Fitting an antibody to a charged helical surface

Lysine and arginine pose a double problem for a binder: each has a flexible hydrocarbon stem and a charged tip that is costly to take out of water. The largely helical site considered here, on 11-beta-hydroxysteroid dehydrogenase-like 2 from Eumeta variegata, mixes these residues with a glutamate and several hydrophobic side chains.

Target sequence: MSFTNKVVIVTGSSSGIGASTAILFAREGAKVTITGRNVEKLNKVEKEIDKLTGNKPLAIVADISKEDDAIGIVNKTVSHFGKLDVLVNNAGVVSYRGIFDSDYLTEFDRIMSTNLRAAATMTYAAMPHLVTTRAT

Starting antibody Fv: VH: EVQLEQSGAELMKPGASVKISCKATGYNFLKDYMEWIKQRPGHSLEWIGEIFPGNGKTYYNEKVKGKVTFTADASSNTAYMQLSSLTSEDSAVYYCARNERKIFYWGQGTTLTVSS VL: DIELTQSPATLSVTPGDSVSLSCRASQSVIDLLHWYQQKSHESPRLLIKYASQLMSGIPSRFSGSGSGTDFTLSINSVETEDFGVYFCQQGLLSPYTFGGGTKLDIK

Computed backbone of the complex, before any changes:
């Protein structure tokens, strides 16, 4: 499948599955925004996409749990590439709580609520631009 | 056509330093990363790191940090790898390779022997 | 680091046999998996790029398949010139890594 000239944001793309997803989109011709909190890891993914495709992705150091950062990712993407076609909500926080910790379920609930809010914020910010792209 | 010609075999004593060269022709030397790979006798290949000759930026495998230094000379289209404080574990064949869109194009290799 | 596990370590065959060599990655490398042949005292020779794309000048008896984590190099009707060691290599993320190799020997 080809994503030639599609603009894609992949959140949590400085490592792991998110990095692989961003690389796959870039290989399929997408203009990709990558994001993450760790500058060094993000720069590594940027380098690998540039090596693979000859085109640098847009790399944005951000913490999507912060509303302004999440909105900023979308705004910077649209400013840089002129549109937004796809949002991949991959980012999330994790907790190293064991089943025997007294706060296991409380921490689980906090993490799930935070991850959903970040995804909802990203989706809310992206929606006007996704709708505009589809209309054209 | 792409050609990577490496400097000749080296016989060195422990504690010395050596500089291996890799001369590139047939492509734009400044636009592709140059990779360095080590192969000890009877072992598989191990990525040492890379340099981007266009800006001189280097990236090293953490396992060799402090052992190896990469440089590049744009005027001669030549990349260099310097190994310091040589030990017998540094005895290997060392390859340079052009990285084009994640495909390696290899030099002929440089054999380094470190012995007392 | 992405580990590549090759099997078998050694494969003893008679010319004319068909063989398959396995490479398994510890995480998905998409199709960024390449196959090399190395003969004694030579640099690695690239056979297959991007899992399945045969390099120019490589005999059509070589083929590659797979994606994600499981990859196969196949040789239809092995010839005497095919004996040597075969390595897989991932190009997804640095540090780029190589499999331990499969030695293809004469039976």
């Amino acid at each position: 499948m080809s994503f030639t000239n599609k603009v894609v944001i992949v959140t949590g793309s400085s490592s792991g599955i998110g990095a692989s997803t961003a690389i796959l989109f870039a290989r399929e011709g997408a203009k990709v925004t990558i994001t993450g909190r760790n500058v060094e890891k993000l720069n590594k993914v940027e380098k690998e996409i540039d090596k693979l495709t000859g085109n640098k992705p847009l790399a944005i150091v951000a913490d999507i749990s912060k509303e302004d950062d999440a909105i900023g990712i979308v705004n910077k993407t649209v400013s840089h590439f002129g549109k937004l076609d796809v949002l991949v909500n991959n980012a999330g926080v994790v907790s190293y709580r064991g089943i025997f910790d007294s706060d296991y379920l409380t921490e689980f609930d906090r993490i799930m609520s935070t991850n959903l809010r970040a995804a909802a914020t990203m989706t809310y910010a992206a929606m006007p631009h996704l709708v505009t792209t589809r209309a054209t | 056509e792409v050609q990577l010609e490496q400097s000749g075999a080296e016989l060195m004593k422990p504690g010395a330093s050596v500089k291996i060269s890799c001369k590139a022709t047939g492509y734009n030397f400044l636009k592709d990363y140059m990779e360095w790979i080590k192969q000890r006798p009877g072992h598989s290949l191990e990525w040492i790191g890379e340099i981007f000759p266009g800006n001189g930026k280097t990236y090293y495998n953490e396992k060799v940090k402090g052992k190896v230094t990469f440089t590049a000379d744009a005027s001669s289209n030549t990349a260099y790898m310097q190994l310091s404080s040589l030990t017998s574990e540094d005895s290997a064949v060392y390859y340079c390779a052009r990285n084009e869109r994640k495909i390696f194009y290899w030099g002929q290799g440089t054999t380094l022997t470190v012995s007392s | 680091d992405i580990e590549l596990t090759q099997s078998p370590a050694t494969l003893s065959v008679t010319p004319g046999d068909s063989v398959s060599l396995s490479c398994r990655a510890s995480q998905s490398v998409i199709d960024l998996l390449h196959w090399y042949q190395q003969k004694s005292h030579e640099s690695p020779r690239l056979l297959i790029k991007y899992a399945s794309q045969l390099m120019s000048g490589i005999p059509s008896r070589f083929s590659g398949s797979g994606s994600g984590t499981d990859f196969t190099l196949s040789i239809n009707s092995v010839e005497t010139e095919d004996f040597g060691v075969y390595f897989c290599q991932q190009g997804l993320l640095s540090p780029y890594t190589f499999g331990g190799g499969t030695k293809l020997d004469i039976k």

Residues are numbered sequentially along each chain. Every complex described is a model, so structures and binding outcomes alike are predicted, not measured. Each trial edits the working design, the best one so far.

Trial 1. Heavy-chain Glu50 to Tyr is paired with light-chain Leu93 to Asp. The glutamate forms salt bridges with target Lys47 and Lys51, and the leucine rests against target Glu48. The variant is predicted to bind far more weakly and has no reliable pose. Lost charge pairing or repulsion from Glu48 could be responsible.

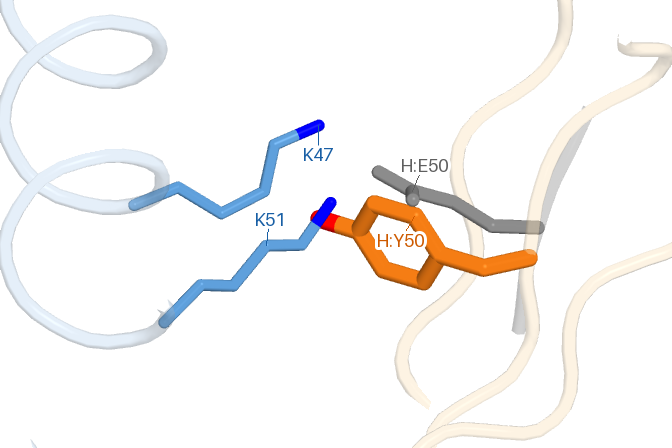
Heavy-chain Glu50 to Tyr, overlaid on the earlier pose, with the old side chain gray, the new one orange, and target Lys47 and Lys51 blue. Throughout, dashed lines are the polar contacts of just the one model drawn; a bond that most other predictions lack is treated as absent in the text.

Trial 2. Light-chain Asp31 to Pro accompanies light-chain Leu93 to Asp. Asp31 makes a salt bridge with target Arg27, while Leu93 touches target Glu48. The combination is predicted to be very damaging. The complex is too uncertain to interpret, though one edit removes an attraction and the other may bring like charges together.

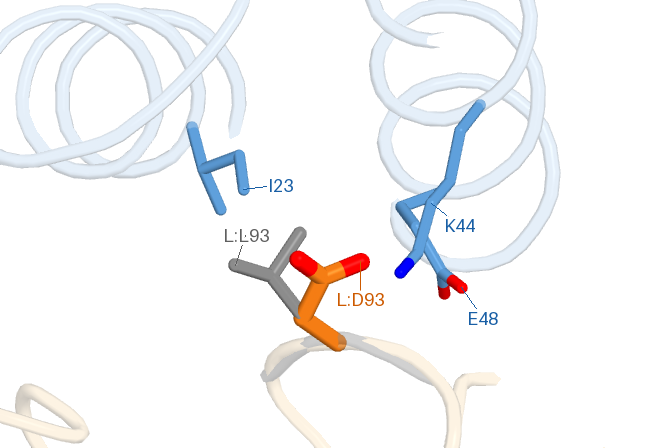
Light-chain Leu93 to Asp, overlaid on the earlier pose, with target Ile23, Lys44 and Glu48.

Trial 3. Heavy-chain Glu35 to Trp replaces a salt-bridge partner of target Lys51. Much weaker binding is predicted, with no dependable placement of the antibody. A bulky, neutral indole is probably a poor substitute for a carboxylate beside the lysine's tip.

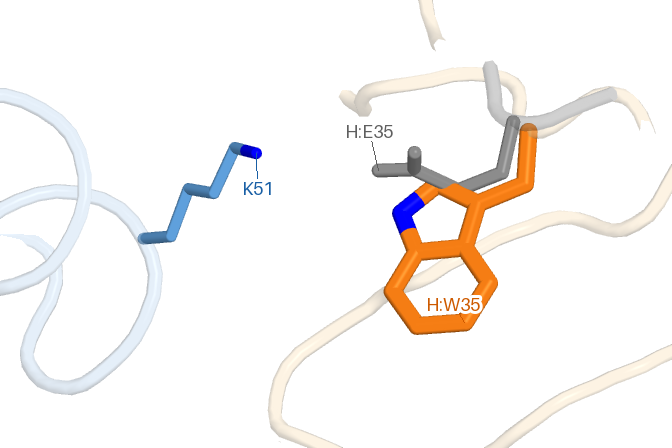
Heavy-chain Glu35 to Trp, overlaid on the earlier pose, with target Lys51.

Trial 4. Light-chain Asp31 to Tyr changes the acid that pairs with target Arg27. This design is predicted to bind far more weakly. Its contacts are unresolved, but the result suggests that an aromatic ring cannot stand in for the negative charge.

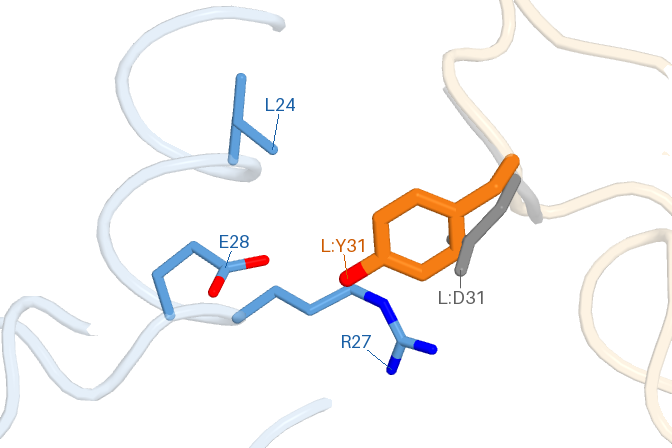
Light-chain Asp31 to Tyr, overlaid on the earlier pose, with target Leu24, Arg27 and Glu28.

Trial 5. Light-chain Ile30 to Trp enlarges a side chain lying against target Leu24. The edit is predicted to be damaging. Tryptophan keeps that contact and adds hydrogen bonds to the side chain and backbone of target Ser20, so the contacts do not explain the loss.

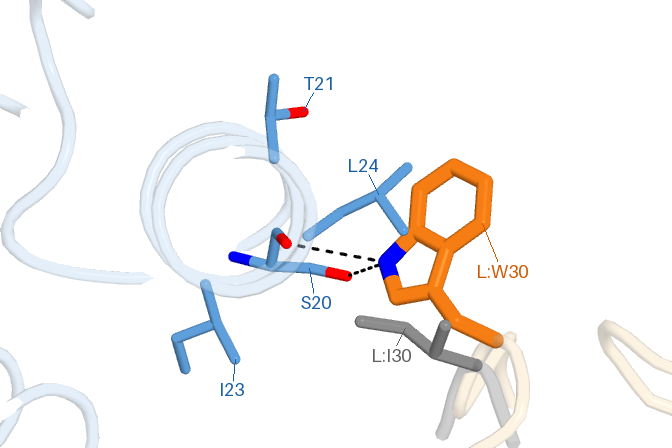
Light-chain Ile30 to Trp, with target Ser20, Thr21, Ile23 and Leu24.

Trial 6. Heavy-chain Glu50 to Leu puts a hydrocarbon in place of the acid bridging target Lys47 and Lys51. Predicted binding is far weaker, and no clear pose emerges. Since the side chains are of similar size, the missing charge is the likely cause.

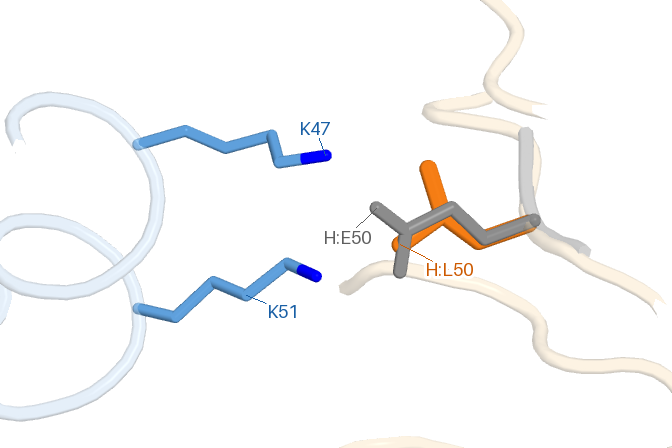
Heavy-chain Glu50 to Leu, overlaid on the earlier pose, with target Lys47 and Lys51.

Trial 7. Light-chain Leu92 to Arg alters a hydrophobic contact with target Ile23. It is predicted to be severely damaging, leaving the binding geometry uncertain. A charged guanidinium group probably suits this nonpolar neighbour poorly.

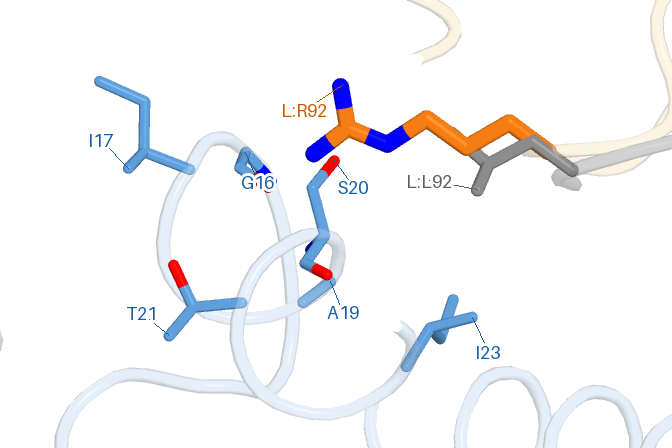
Light-chain Leu92 to Arg, overlaid on the earlier pose, with target residues including Ala19, Ser20 and Ile23.

Trial 8. Heavy-chain Glu35 to Arg comes with light-chain Tyr96 to Asn. Glu35 pairs with target Lys51, and Tyr96 hydrogen-bonds to target Glu48 and Lys51. The variant is predicted to bind much more weakly and cannot be placed reliably. Arginine may repel the lysine, and asparagine may be too short to reach the tyrosine's partners, but these effects are not separated.

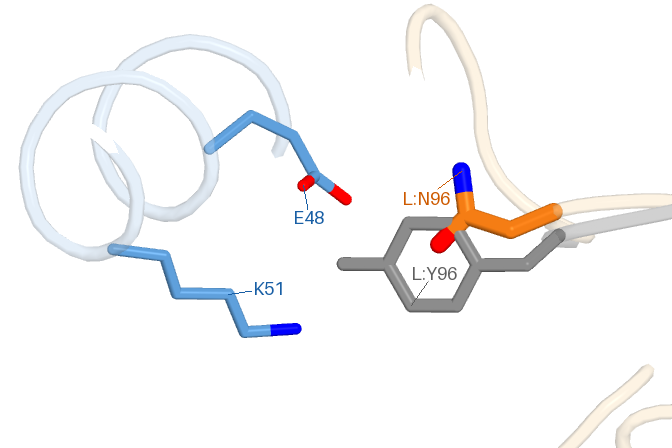
Light-chain Tyr96 to Asn, overlaid on the earlier pose, with target Glu48 and Lys51.

Trial 9. Heavy-chain Glu50 to Phe and light-chain Leu92 to Arg change the partner of target Lys47 and Lys51 and the neighbour of target Ile23, respectively. Together they are predicted to be highly damaging, with no trustworthy pose. The arginine does comparable harm alone, so the phenylalanine's share is unknown.

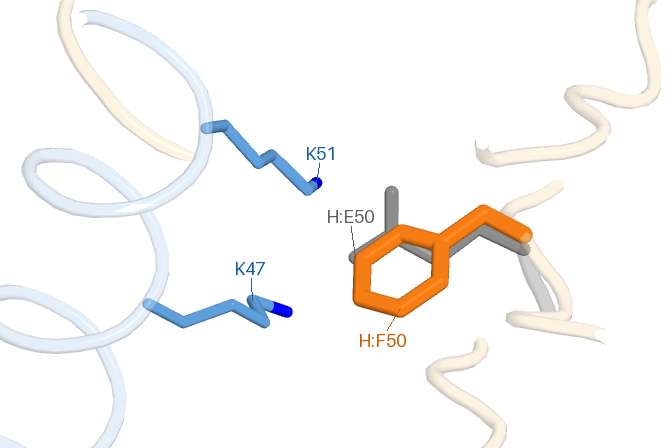
Heavy-chain Glu50 to Phe, overlaid on the earlier pose, with target Lys47 and Lys51.

Trial 10. The heavy chain receives Tyr59 to Lys and Arg101 to His. Tyr59 lies along target Lys47, while Arg101 only grazes target Lys51, Leu52 and Thr53. Binding is predicted to be far weaker. No new contacts can be assigned; a lysine facing Lys47 might be repelled, though the histidine could also contribute.

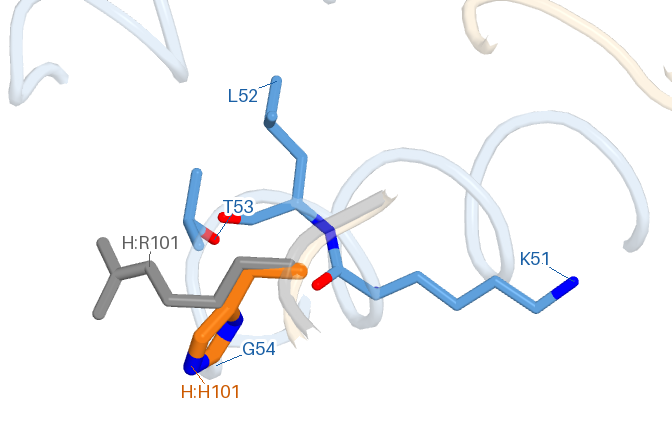
Heavy-chain Arg101 to His, overlaid on the earlier pose, with target Lys51 through Gly54.

Trial 11. Heavy-chain Tyr33 to Trp is combined with heavy-chain Glu100 to Leu. Tyr33 lies against target Lys47 and Lys51, whereas Glu100 has no lasting target contact. The variant is predicted to bind more tightly and replaces the starting antibody as the working design. Trp33 covers the same lysines, and Leu100 finds no steady partner. Heavy-chain Tyr59 now reaches target Lys44, and heavy-chain Arg101 hydrogen-bonds to the backbone of target Thr53. Light-chain Ser94 trades a backbone hydrogen bond with target Lys44 for a hydrogen bond to Lys47. The broader ring may cover the lysine stems better, or the leucine may settle its loop; neither edit is tested alone.

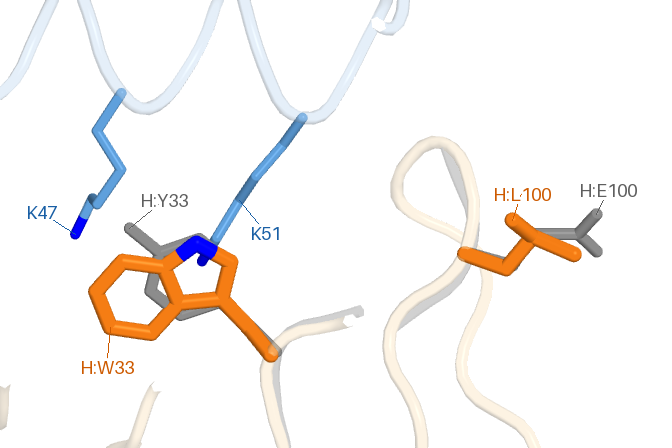
Heavy-chain Tyr33 to Trp and Glu100 to Leu, with target Lys47 and Lys51.

Trial 12. Light-chain Tyr50 to Leu exchanges a ring that rests on target Arg27. The result is predicted to bind more weakly. Leucine makes no persistent target contact, and heavy-chain Arg101 loses its hydrogen bond to target Thr53. A flat aromatic face probably suits the arginine better than a shorter, branched chain.

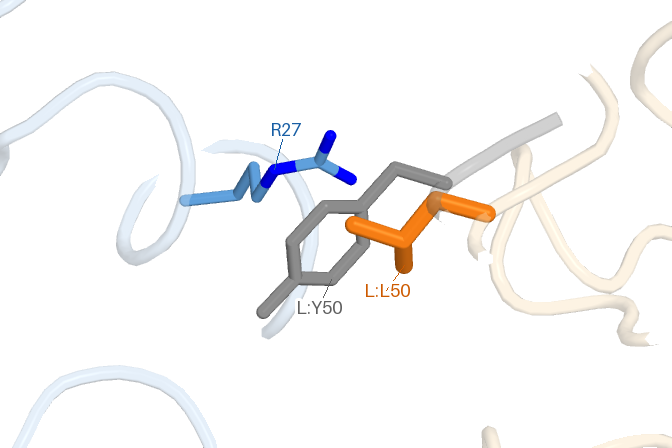
Light-chain Tyr50 to Leu, with target Arg27.

Trial 13. Heavy-chain Asn99 to Asp changes an amide that only brushes target Lys51. The edit is predicted to be advantageous and joins the working design. Asp99 sits against Lys51 and forms a salt bridge with it. Because the shape hardly changes, the gain probably comes from charge, even though this lysine already has acidic partners.

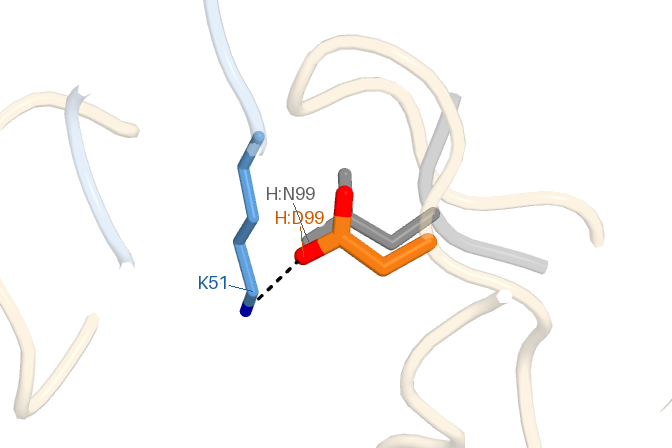
Heavy-chain Asn99 to Asp, with target Lys51.

Trial 14. Light-chain Leu92 to Phe enlarges the side chain touching target Ile23. It is predicted to be tolerated, with binding about unchanged, and is not kept. Phenylalanine contacts target Ser20 as well as Ile23, but light-chain Ile30 loses a contact it has acquired with Ile23. These changes may cancel.

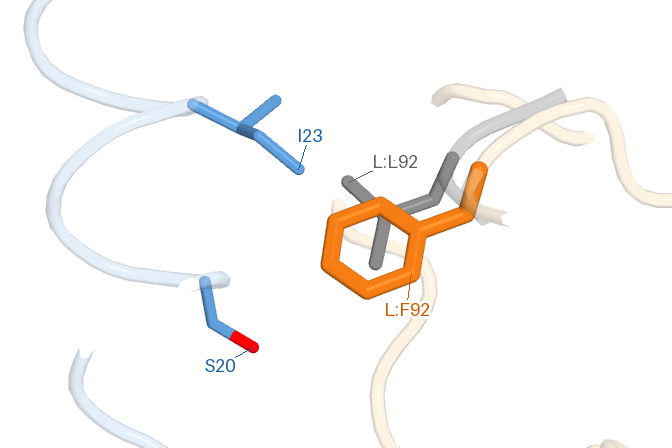
Light-chain Leu92 to Phe, with target Ser20 and Ile23.

Trial 15. The light chain receives Asp31 to Asn and Ser94 to Lys. Asp31 pairs with target Arg27, and Ser94 hydrogen-bonds to target Lys47 and Glu48. The antibody is predicted to bind far more weakly, and its pose is uncertain. Neutralizing the acid or putting a long cation near the target's lysines could each explain this.

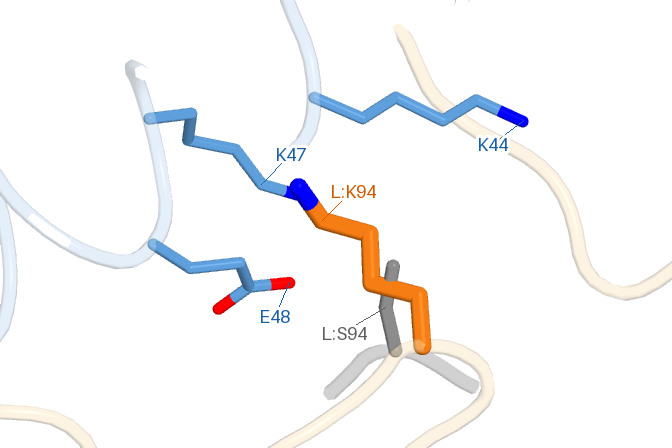
Light-chain Ser94 to Lys, overlaid on the earlier pose, with target Lys44, Lys47 and Glu48.

Trial 16. Heavy-chain Glu35 to Trp returns, now with heavy-chain Asp99 also pairing with target Lys51. It is again predicted to be very damaging. Trp35 scarcely meets Lys51, and heavy-chain Lys102 loses its salt bridge to target Glu48 and its packing against Glu48 and Leu52. Heavy-chain Arg101 gains contact with Lys51, and light-chain Leu93 with target Val45. Apparently neither these contacts nor Asp99 can offset the lost charge and added bulk.

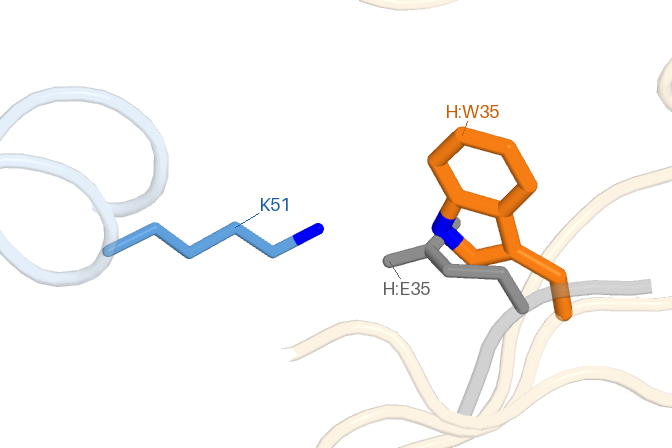
Heavy-chain Glu35 to Trp, with target Lys51.

Trial 17. Light-chain Gly91 to Ile is made with light-chain Leu93 to Met. Gly91 just skims target Glu48, and Leu93 at this stage rests on target Ile23. The variant is predicted to bind more tightly, and both edits are kept. Met93 lies against Glu48, while Ile91 has no stable target contact. Light-chain Leu32 gains contact with target Arg27, and light-chain Ile30 leaves Ile23. Flexible methionine may fit the glutamate's stem, or isoleucine may stiffen the loop; the credit cannot be divided.

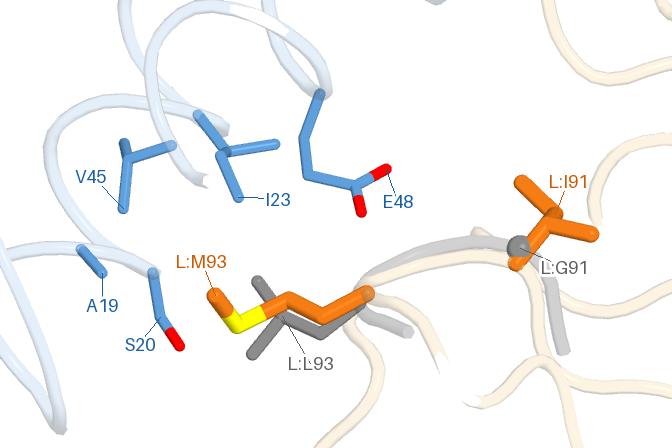
Light-chain Gly91 to Ile and Leu93 to Met, with target residues including Ile23, Val45 and Glu48.

The best design overall carries heavy-chain Tyr33 to Trp, Asn99 to Asp and Glu100 to Leu, plus light-chain Gly91 to Ile and Leu93 to Met. It is predicted to bind far more tightly than the starting antibody, through a confidently modelled interface.

Final sequence: VH: EVQLEQSGAELMKPGASVKISCKATGYNFLKDWMEWIKQRPGHSLEWIGEIFPGNGKTYYNEKVKGKVTFTADASSNTAYMQLSSLTSEDSAVYYCARDLRKIFYWGQGTTLTVSS VL: DIELTQSPATLSVTPGDSVSLSCRASQSVIDLLHWYQQKSHESPRLLIKYASQLMSGIPSRFSGSGSGTDFTLSINSVETEDFGVYFCQQILMSPYTFGGGTKLDIK

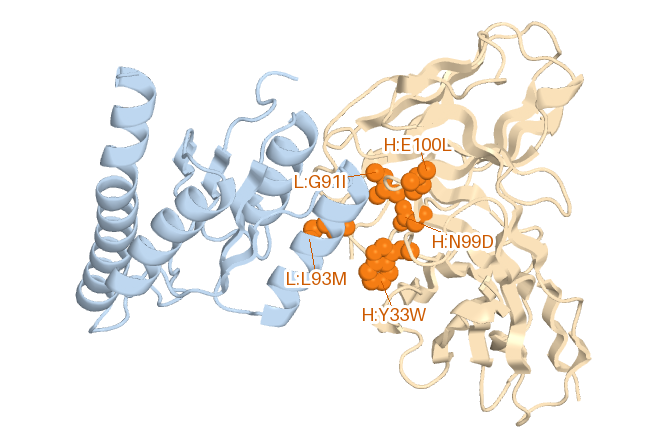
The final complex, with the target pale blue, the antibody pale orange, and side chains that differ from the start as orange spheres.

The predictions favor, above all, acids facing the target's basic residues: heavy-chain Glu35, Glu50 and Asp99 around Lys51, with Glu50 also serving Lys47, and light-chain Asp31 at Arg27. Aromatic rings complete these contacts, with heavy-chain Trp33 and Tyr59 along the lysines and light-chain Tyr50 on the arginine. Target Glu48 is met by the positive charge of heavy-chain Lys102, hydrogen bonds from light-chain Ser94 and Tyr96, and the nonpolar light-chain Met93. Target Ile23 and Leu24 suit hydrophobic partners: leucine or phenylalanine at light-chain position 92, and isoleucine over tryptophan at light-chain position 30. The predictions argue against trading salt-bridging acids for neutral side chains, placing arginine beside target Ile23, or assuming that extra contacts mean tighter binding.